The target is an SCP2 domain-containing protein from Spirotrichea.

Target sequence: MESFTASNNIAANFTGEELKSEEIFSMMTEYLARGEGADLSDKVGAIFQFDVRAKKGGPIVGSWEIDLKSSPPSCKKGKSSGPDATFTMIDSDFEKVCMGTLNPQMAFMQGKMKIKGNLGKATKFTPELFPPPTEENIAKYAKAKL

Starting minibinder sequence: DDEESEEDIKFLEIILSVFAIIRLMVEIMMVRRNAEAGGEDSEEAEKEIEEIEQEIDTIIDIIKELKKQ

Predicted starting complex, target first:
């Protein structure tokens, strides 16, 4: 699909680094604003923060809150005051996960996604807590009740 | 070790399942934007969205099972 090419000018407005996450979170904001995810707050009941780096080893250059606890749910640019979990990854990896070319569980197992849950629990969610990242182990944690 | 590891794995699985829902919401919006631009059959887009929504419901069921502890 080439439908994303029309958005290149918007991404270019961010300090000379193109952030695909900005467009992706704009889609999330639109999805929730249409009222289609209204029941997600009852079913998920959690608040998430996404921190995006422009490149590996670089600083966080963008943050978004996705609130699936309040009614109505929302997606807003900025840090959350009270996230239940915070995800950190580089922009290109976040884009790959959202486009379906990188499995989110694989991204975590490969260390491309860092997860901090509740205050002070982030250090317990390293890939070393799980068996080696074979296809069987990744599928067990990602898709099925295995 | 066992109780802490099992609770951490469950919490992590819930978190990763939510990420999958977020990804699927983005996919729905991509399908919609393409159809609303007039370049795709709207009936085919609605079928595609319905399939994605069923996938979200499956993940929600997984989250509910994990929360039962």
């Amino acid at each position: 699909m080439e439908s994303f090419t029309a958005s290149n000018n918007i991404a270019a407005n961010f300090t000379g680094e193109e952030l695909k996450s900005e467009e992706i979170f704009s889609m999330m904001t639109e999805y929730l604003a249409r009222g289609e995810g209204a029941d997600l707050s009852d079913k998920v009941g959690a608040i998430f923060q996404f921190d995006v780096r422009a490149k590996k080893g670089g600083p966080i250059v963008g943050s978004w809150e996705i609130d699936l606890k309040s009614s109505p749910p929302s997606c807003k640019k900025g840090k959350s005051s009270g996230p239940d979990a915070t995800f950190t990854m580089i922009d290109s990896d976040f884009e790959k996960v959202c486009m379906g070319t990188l499995n989110p569980q694989m991204a975590f197992m490969q260390g491309k996604m860092k997860i901090k849950g509740n205050l002070g629990k982030a250090t317990k969610f390293t890939p070393e807590l799980f068996p080696p990242p074979t296809e069987e182990n990744i599928a067990k944690y990602a898709k099925a009740k295995l | 070790d066992d109780e802490e590891s099992e609770e951490d794995i469950k919490f992590l699985e819930i978190i990763l399942s939510v990420f999958a829902i977020i990804r699927l919401m983005v996919e729905i919006m991509m399908v919609r934007r393409n159809a609303e631009a007039g370049g795709e059959d709207s009936e085919e887009a609605e079928k595609e969205i319905e399939e994605i929504e069923q996938e979200i419901d499956t993940i929600i069921d997984i989250i509910k099972e994990l929360k039962k502890q």

All structures and binding effects described here are computed, and none has been measured.

The first variant changes binder leucine 16 to phenylalanine and valine 31 to serine, and is predicted to stabilize the complex. The leucine lay against target Gln105 and Ile115; the ring keeps Gln105 and reaches Pro104, Phe108 and Tyr141. Position 31 makes no lasting contact either way, so aromatic packing is the likelier cause, though it is not tested alone. Both substitutions are kept.

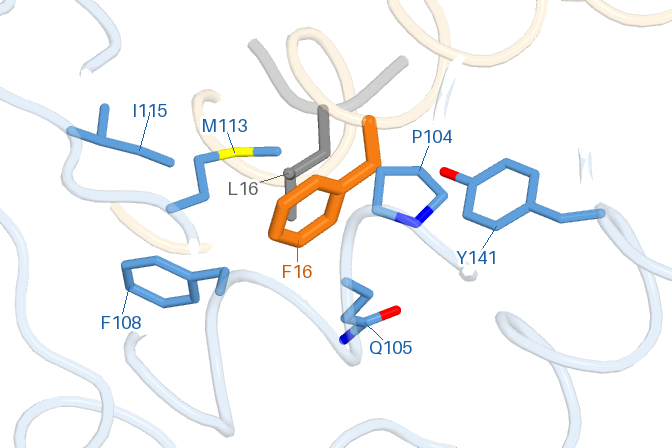
Leucine 16 to phenylalanine, with the old side chain gray, the new one orange and target residues, including Pro104, Gln105 and Phe108, blue. These views use one predicted model apiece and draw its polar contacts as dashes; only those that persist from model to model count as bonds in the text.

Changing methionine 30 to leucine, glutamate 48 to arginine and glutamate 53 to lysine gives higher predicted affinity than the best design so far. Leu30 retains contact with target Met27 and Met99, and position 48 stays off the target. Lys53 turns a like-charge pairing with target Glu36 into a salt bridge, a plausible source of the joint gain. All three carry forward.

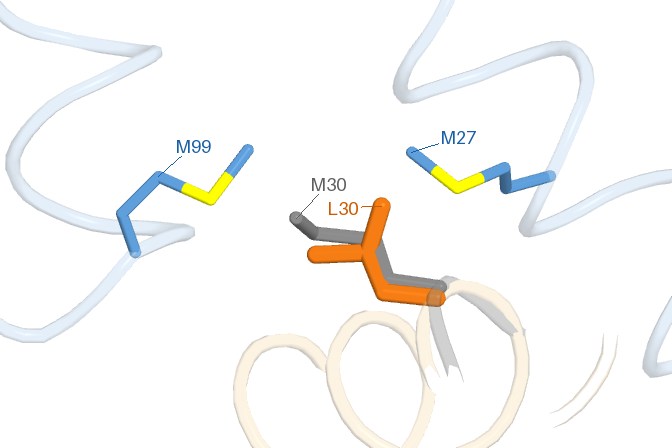
Methionine 30 to leucine, beside target Met27 and Met99.

Phenylalanine 19 to leucine with methionine 25 to isoleucine is predicted to be neutral and is not adopted. Leu19 loses target Val97 but holds Phe50, Phe87, Pro104 and Met113, while Ile25 loses target Leu40 but holds Met28 and Tyr31. Smaller hydrophobic side chains apparently preserve enough packing.

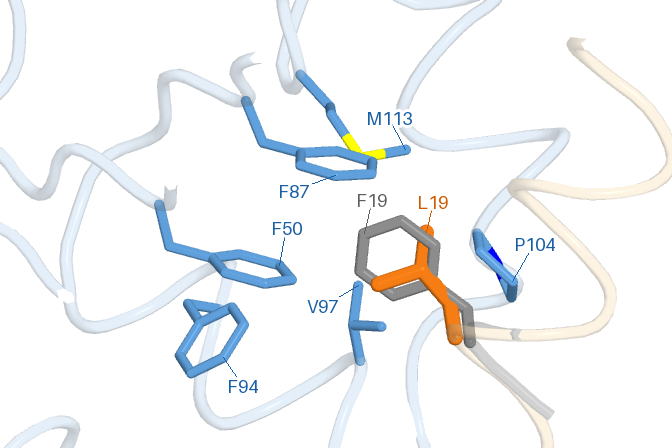
Phenylalanine 19 to leucine, among target Phe50, Phe87, Val97 and Met113.

Leucine 24 to valine, methionine 29 to phenylalanine and arginine 33 to tyrosine are together strongly disfavored by the calculation and dropped. Binder Met29 had rested against target Met27, Glu30 and Tyr31, and Arg33 had formed salt bridges with target Glu23 and Glu30, which tyrosine cannot replace. The variant cannot be placed reliably on the target, so the cause remains uncertain.

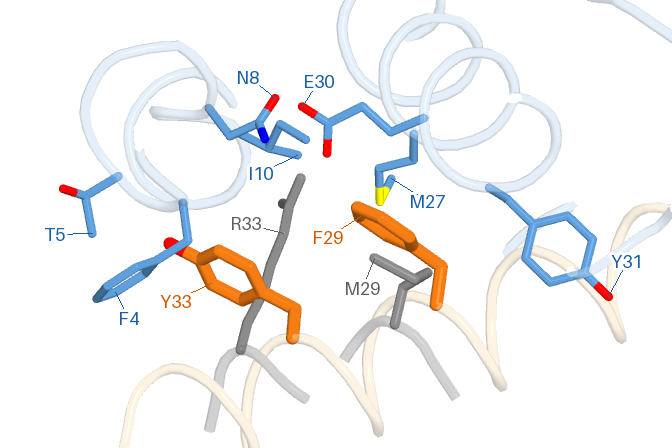
Methionine 29 to phenylalanine and arginine 33 to tyrosine, with target residues including Met27, Glu30 and Tyr31.

With glutamate 13 to glutamine and lysine 53 to arginine, predicted affinity is about the same, and neither is kept. Gln13 only grazes target Tyr141. Arg53 preserves the salt bridge to target Glu36, suggesting that either positive side chain serves.

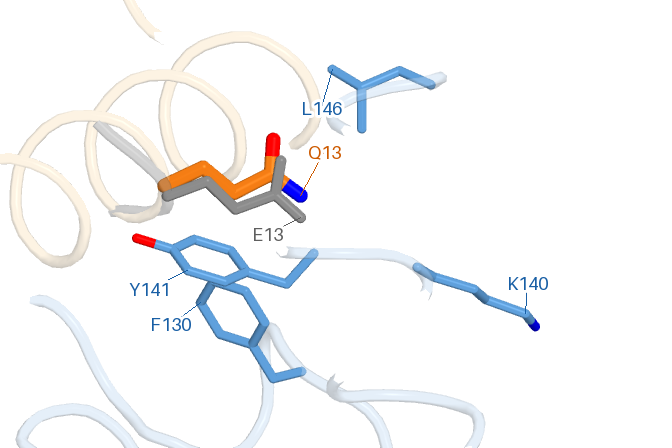
Glutamate 13 to glutamine, with target Phe130, Lys140 and Tyr141.

Alanine 20 to methionine with isoleucine 28 to phenylalanine is predicted to be very harmful and is discarded. Met20 newly reaches target Pro133 and Tyr141, and Phe28 adds target Glu36 to the existing Tyr31 contact. However, binder Leu12, Phe16 and Met25 lose target Phe108, Phe130 and Met28, respectively. The added bulk may keep the helix from seating fully.

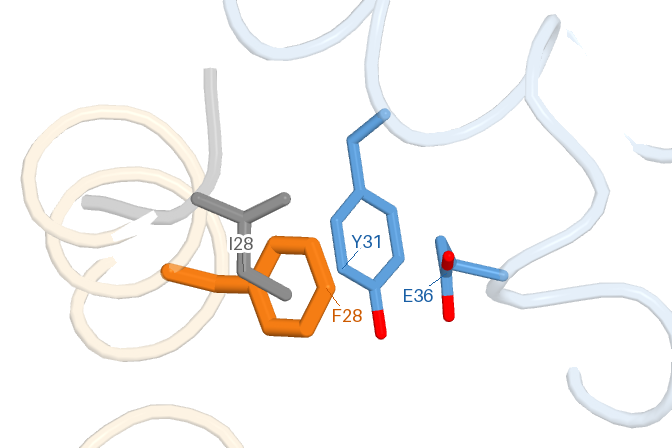
Isoleucine 28 to phenylalanine, beside target Tyr31 and Glu36.

A variant combining isoleucine 15 to methionine, phenylalanine 16 to threonine and arginine 33 to tyrosine is predicted to destabilize the complex greatly. Met15 trades target Phe87 for Met113. Thr16 hydrogen-bonds to target Gln105 but gives up Pro104, Phe108 and Phe130, and Tyr33 forfeits the arginine's salt bridges. The binder also shifts, so no single loss can be blamed. The variant is dropped.

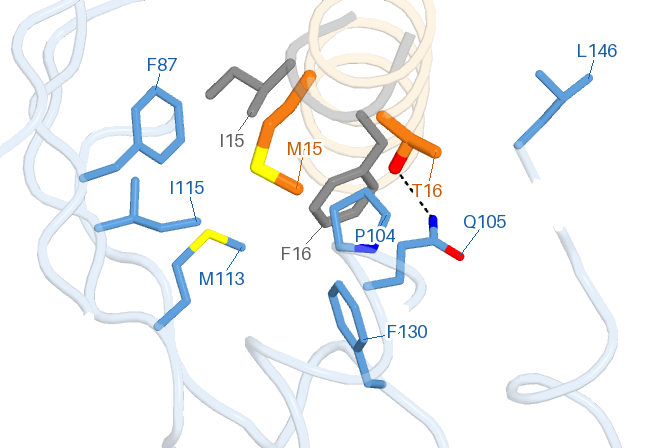
Isoleucine 15 to methionine and phenylalanine 16 to threonine, with target Phe87, Pro104, Gln105 and Met113.

Isoleucine 22 to glycine with arginine 23 to tyrosine is predicted to be harmless, but is not retained. Gly22 loses target Met28, while Tyr23 keeps target Cys98 and Met99 and trades Gly100 for Lys20 and Ile24. Glycine usually costs both packing and helix stability. Because the binder sits differently here, the result says little about tolerance in the original arrangement.

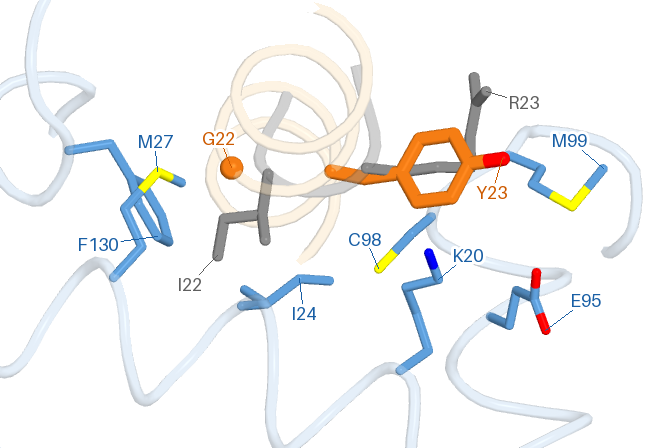
Arginine 23 to tyrosine and isoleucine 22 to glycine, with the old binder overlaid on the new pose near target Lys20, Ile24, Cys98 and Met99.

The calculation is indifferent to glutamate 13 to methionine with isoleucine 62 to tyrosine, and the best design so far stands. Neither original residue engages the target steadily. Met13 merely brushes target Gln105 and Tyr62 finds no partner, so little nonpolar surface seems to be buried.

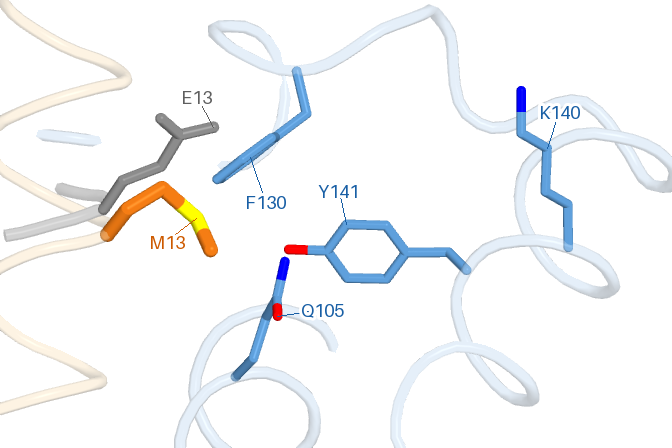
Glutamate 13 to methionine, with target Gln105, Phe130 and Tyr141.

Serine 17 to asparagine with isoleucine 60 to leucine is predicted to be beneficial, and both are kept. Position 17 has no stable contact before or after. On the second helix, Leu60 adds target Asp39 to Leu40 and Lys43, and neighboring binder Asp61 gains a salt bridge to target Lys43. Leucine's different branching may let this helix settle better, although its effect is not isolated.

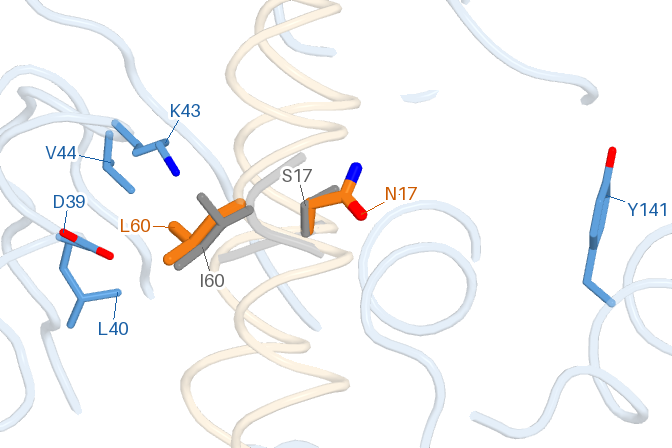
Isoleucine 60 to leucine and serine 17 to asparagine, with target Asp39, Leu40, Lys43 and Tyr141.

Changing phenylalanine 11 to glutamine and phenylalanine 19 to methionine leaves predicted affinity essentially level, and neither carries forward. Gln11 keeps target Phe125 and exchanges Ala85 for Leu119. Met19 loses target Val97 and Met113 but still meets Phe50, Phe87 and Pro104. Binder Phe16 picks up Met113, perhaps compensating.

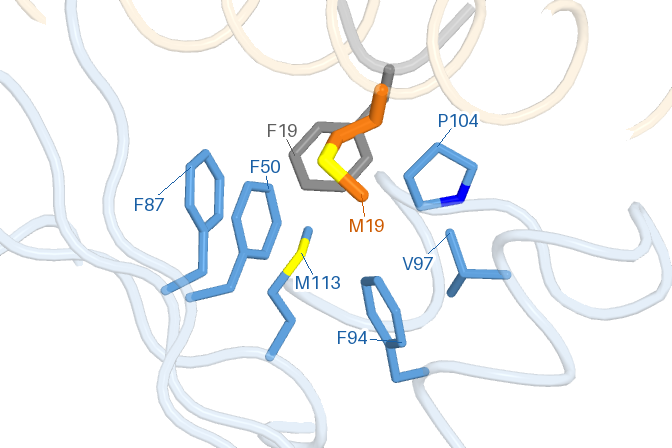
Phenylalanine 19 to methionine, among target Phe50, Phe87, Pro104 and Met113.

Glutamate 27 to glutamine with asparagine 34 to alanine is predicted to be neutral and is set aside. This fits the model, in which neither position holds a contact with the target in either form.

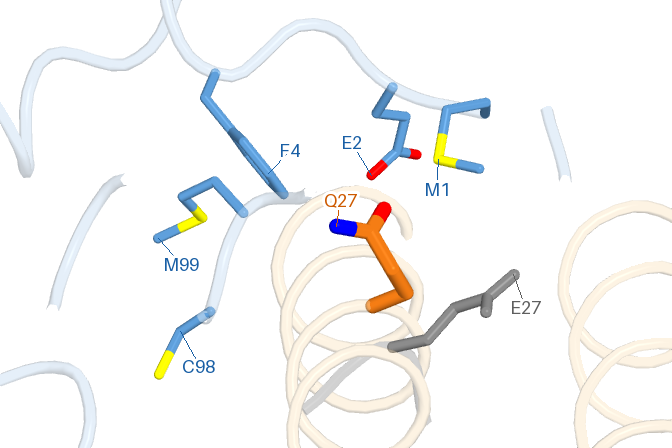
Glutamate 27 to glutamine, with target Phe4, Cys98 and Met99.

With aspartate 8 to serine and phenylalanine 16 to arginine, predicted affinity is lower, and the variant is rejected. Ser8 only skims target Phe125, where the aspartate had rested. Arg16 keeps target Gln105 but loses Pro104, Phe108 and Phe130, and the binder shifts. A charged group probably suits this largely nonpolar patch poorly, though Ser8 may contribute.

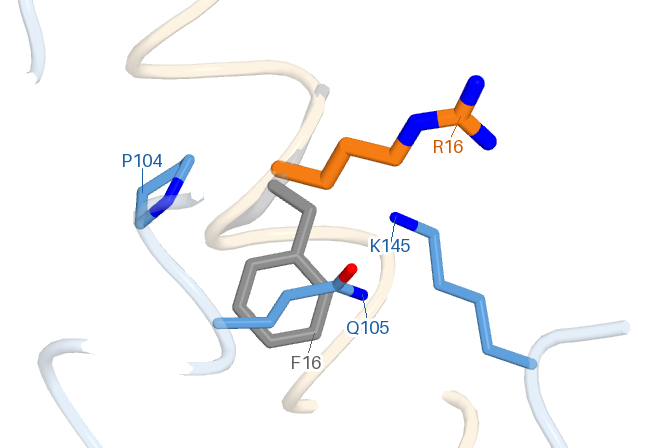
Phenylalanine 16 to arginine, with the old binder overlaid on the new pose near target Pro104, Gln105 and Lys145.

Isoleucine 9 to arginine, alanine 20 to leucine and glycine 39 to glutamate are together predicted to be harmless, and none is adopted. Unlike the isoleucine, Arg9 lies against target Leu129 and Phe130 and hydrogen-bonds to the Leu129 backbone. Binder Leu20 and the loop residue Glu39 make no lasting target contact.

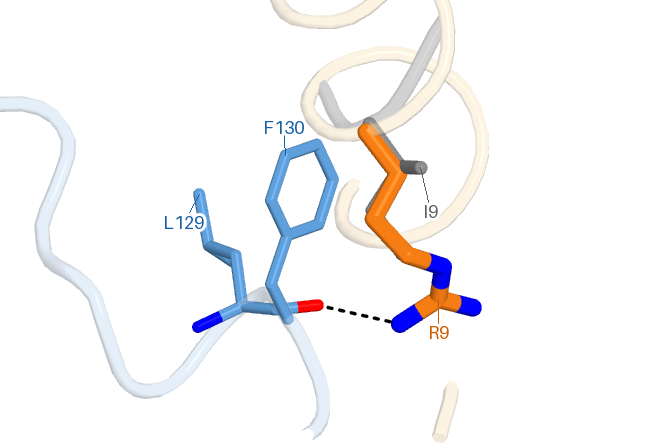
Isoleucine 9 to arginine, beside target Leu129 and Phe130.

Pairing isoleucine 9 to arginine with glutamate 27 to glutamine is neither favored nor disfavored by the calculation, so the design stays as it is. Arg9 makes the same new contacts, and Gln27 makes none. The hydrogen bond may simply repay the cost of removing water from its partners.

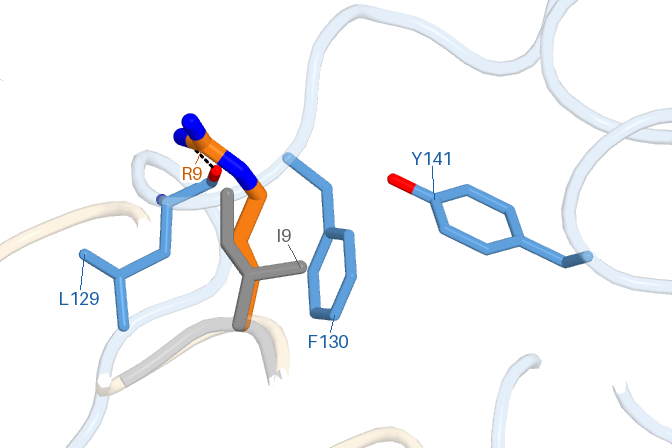
Isoleucine 9 to arginine, with target Leu129, Phe130 and Tyr141.

Phenylalanine 19 to proline, methionine 29 to arginine and aspartate 61 to tyrosine are jointly predicted to be severely deleterious and are discarded. No dependable bound arrangement emerges, leaving only chemical inference. Proline may kink the first helix while removing its central ring, arginine puts charge where methionine packed, and tyrosine cannot keep the salt bridge to target Lys43.

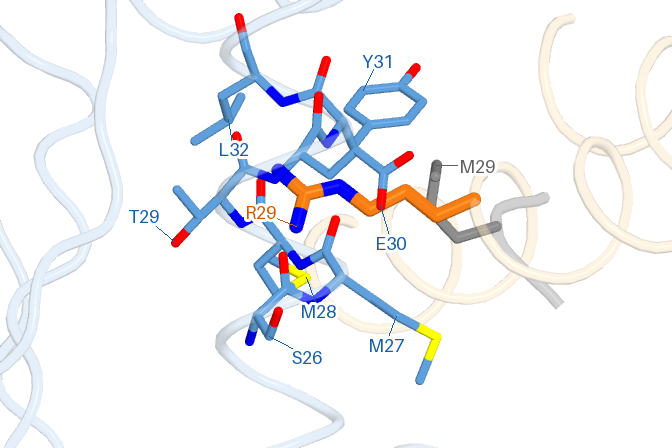
Methionine 29 to arginine, with the variant overlaid on the earlier design's pose near target Met27, Glu30 and Tyr31.

Isoleucine 15 to leucine with arginine 32 to phenylalanine is disfavored by the calculation and is not kept. Leu15 adds target Phe48 and Ala85 to Phe87 and Ile115. Phe32 removes a like-charge pairing with target Arg34, but also the salt bridge to target Glu36. Binder Val18, Ile21 and Met25 lose target Val44, Leu40 and Leu32, respectively, and these losses may together outweigh the gains.

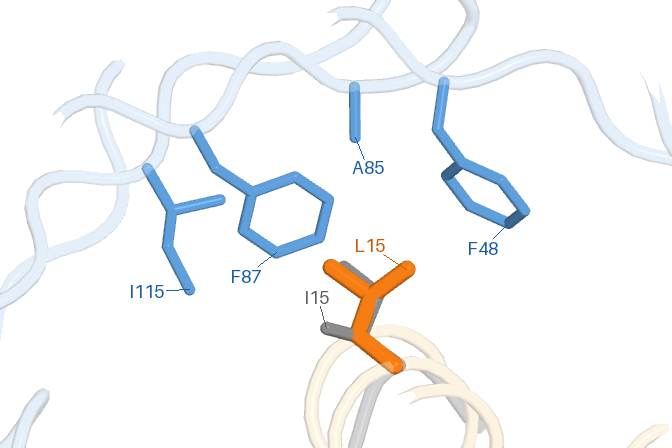
Isoleucine 15 to leucine, among target Phe48, Ala85, Phe87 and Ile115.

For phenylalanine 19 to serine with arginine 23 to methionine, predicted affinity is much lower, and both are dropped. Ser19 hardly reaches target Phe87 and Pro104, while Met23 keeps target Cys98 and gains Val97 but loses Met99, Gly100 and Leu146. Since variants with leucine or methionine at 19 can be tolerated, a small polar residue plausibly leaves the pocket underfilled, though Met23 may share responsibility.

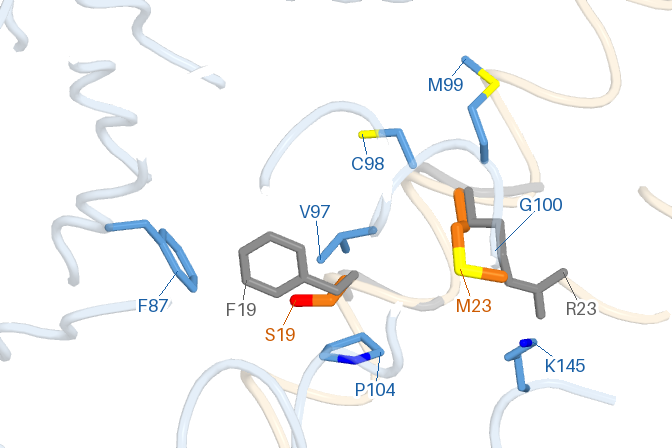
Arginine 23 to methionine and phenylalanine 19 to serine, with target Phe87, Val97, Cys98 and Pro104.

Leucine 12 to asparagine with phenylalanine 19 to methionine is predicted to destabilize the complex sharply and is rejected. Leu12 had nestled among target Phe108, Ile115, Phe125, Leu129 and Phe130; Asn12 holds none of them, and the binder shifts. Met19 makes the same contacts as in the earlier neutral variant, which points to the polar residue at 12 as the likelier cause.

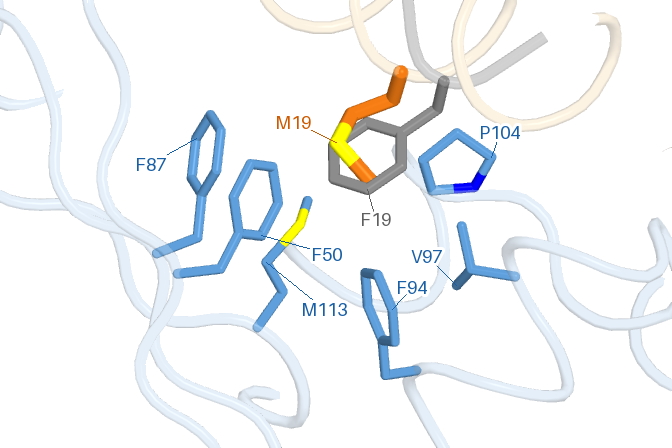
Phenylalanine 19 to methionine, with target Phe50, Phe87 and Pro104.

The best design overall, with far higher predicted affinity than the start, carries Phe16, Asn17, Leu30, Ser31, Arg48, Lys53 and Leu60.

Final sequence: DDEESEEDIKFLEIIFNVFAIIRLMVEIMLSRRNAEAGGEDSEEAEKRIEEIKQEIDTILDIIKELKKQ

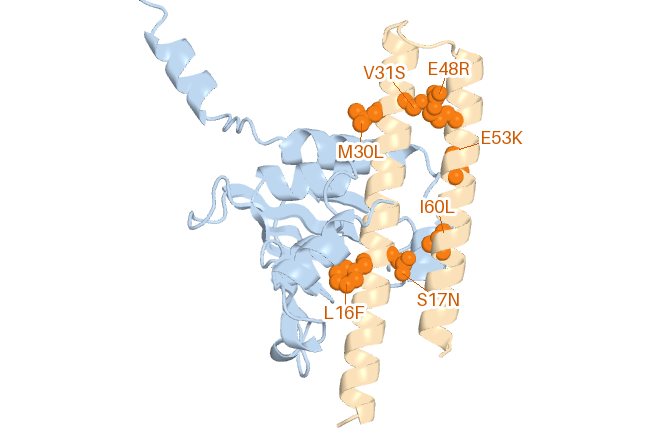
The whole final complex, with the target pale blue, the binder pale orange and side chains that differ from the start as orange spheres.

The predictions favor a binder whose first helix lays a long hydrophobic face against this target. Its main anchors appear to be a nonpolar Leu12 among target Phe108, Phe125 and Phe130, an aromatic Phe16 against target Pro104 and Phe108, and a sizable hydrophobic residue at 19 facing target Phe50 and Phe87, where leucine or methionine can stand in for phenylalanine. Binder Ile15, Met25, Met29 and Leu30 extend this face, Arg23 lies along target Cys98 to Gly100, and Leu60 adds packing from the second helix.

Around that core, the calculation favors complementary charges: binder Arg33 by target Glu23 and Glu30, binder Arg32 and lysine or arginine at 53 by target Glu36, and binder Asp61 by target Lys43. Substitutions tried at binder positions 9, 13, 27, 34, 39 and 62 offer no predicted gain. The predictions argue against polar residues at 12, 16 or 19, proline within the first helix, loss of the arginines at 32 or 33, and added bulk at 20 and 28 together. Both variants that replace Met29 are also strongly disfavored. Each of these preferences is inferred from substitutions made in combination.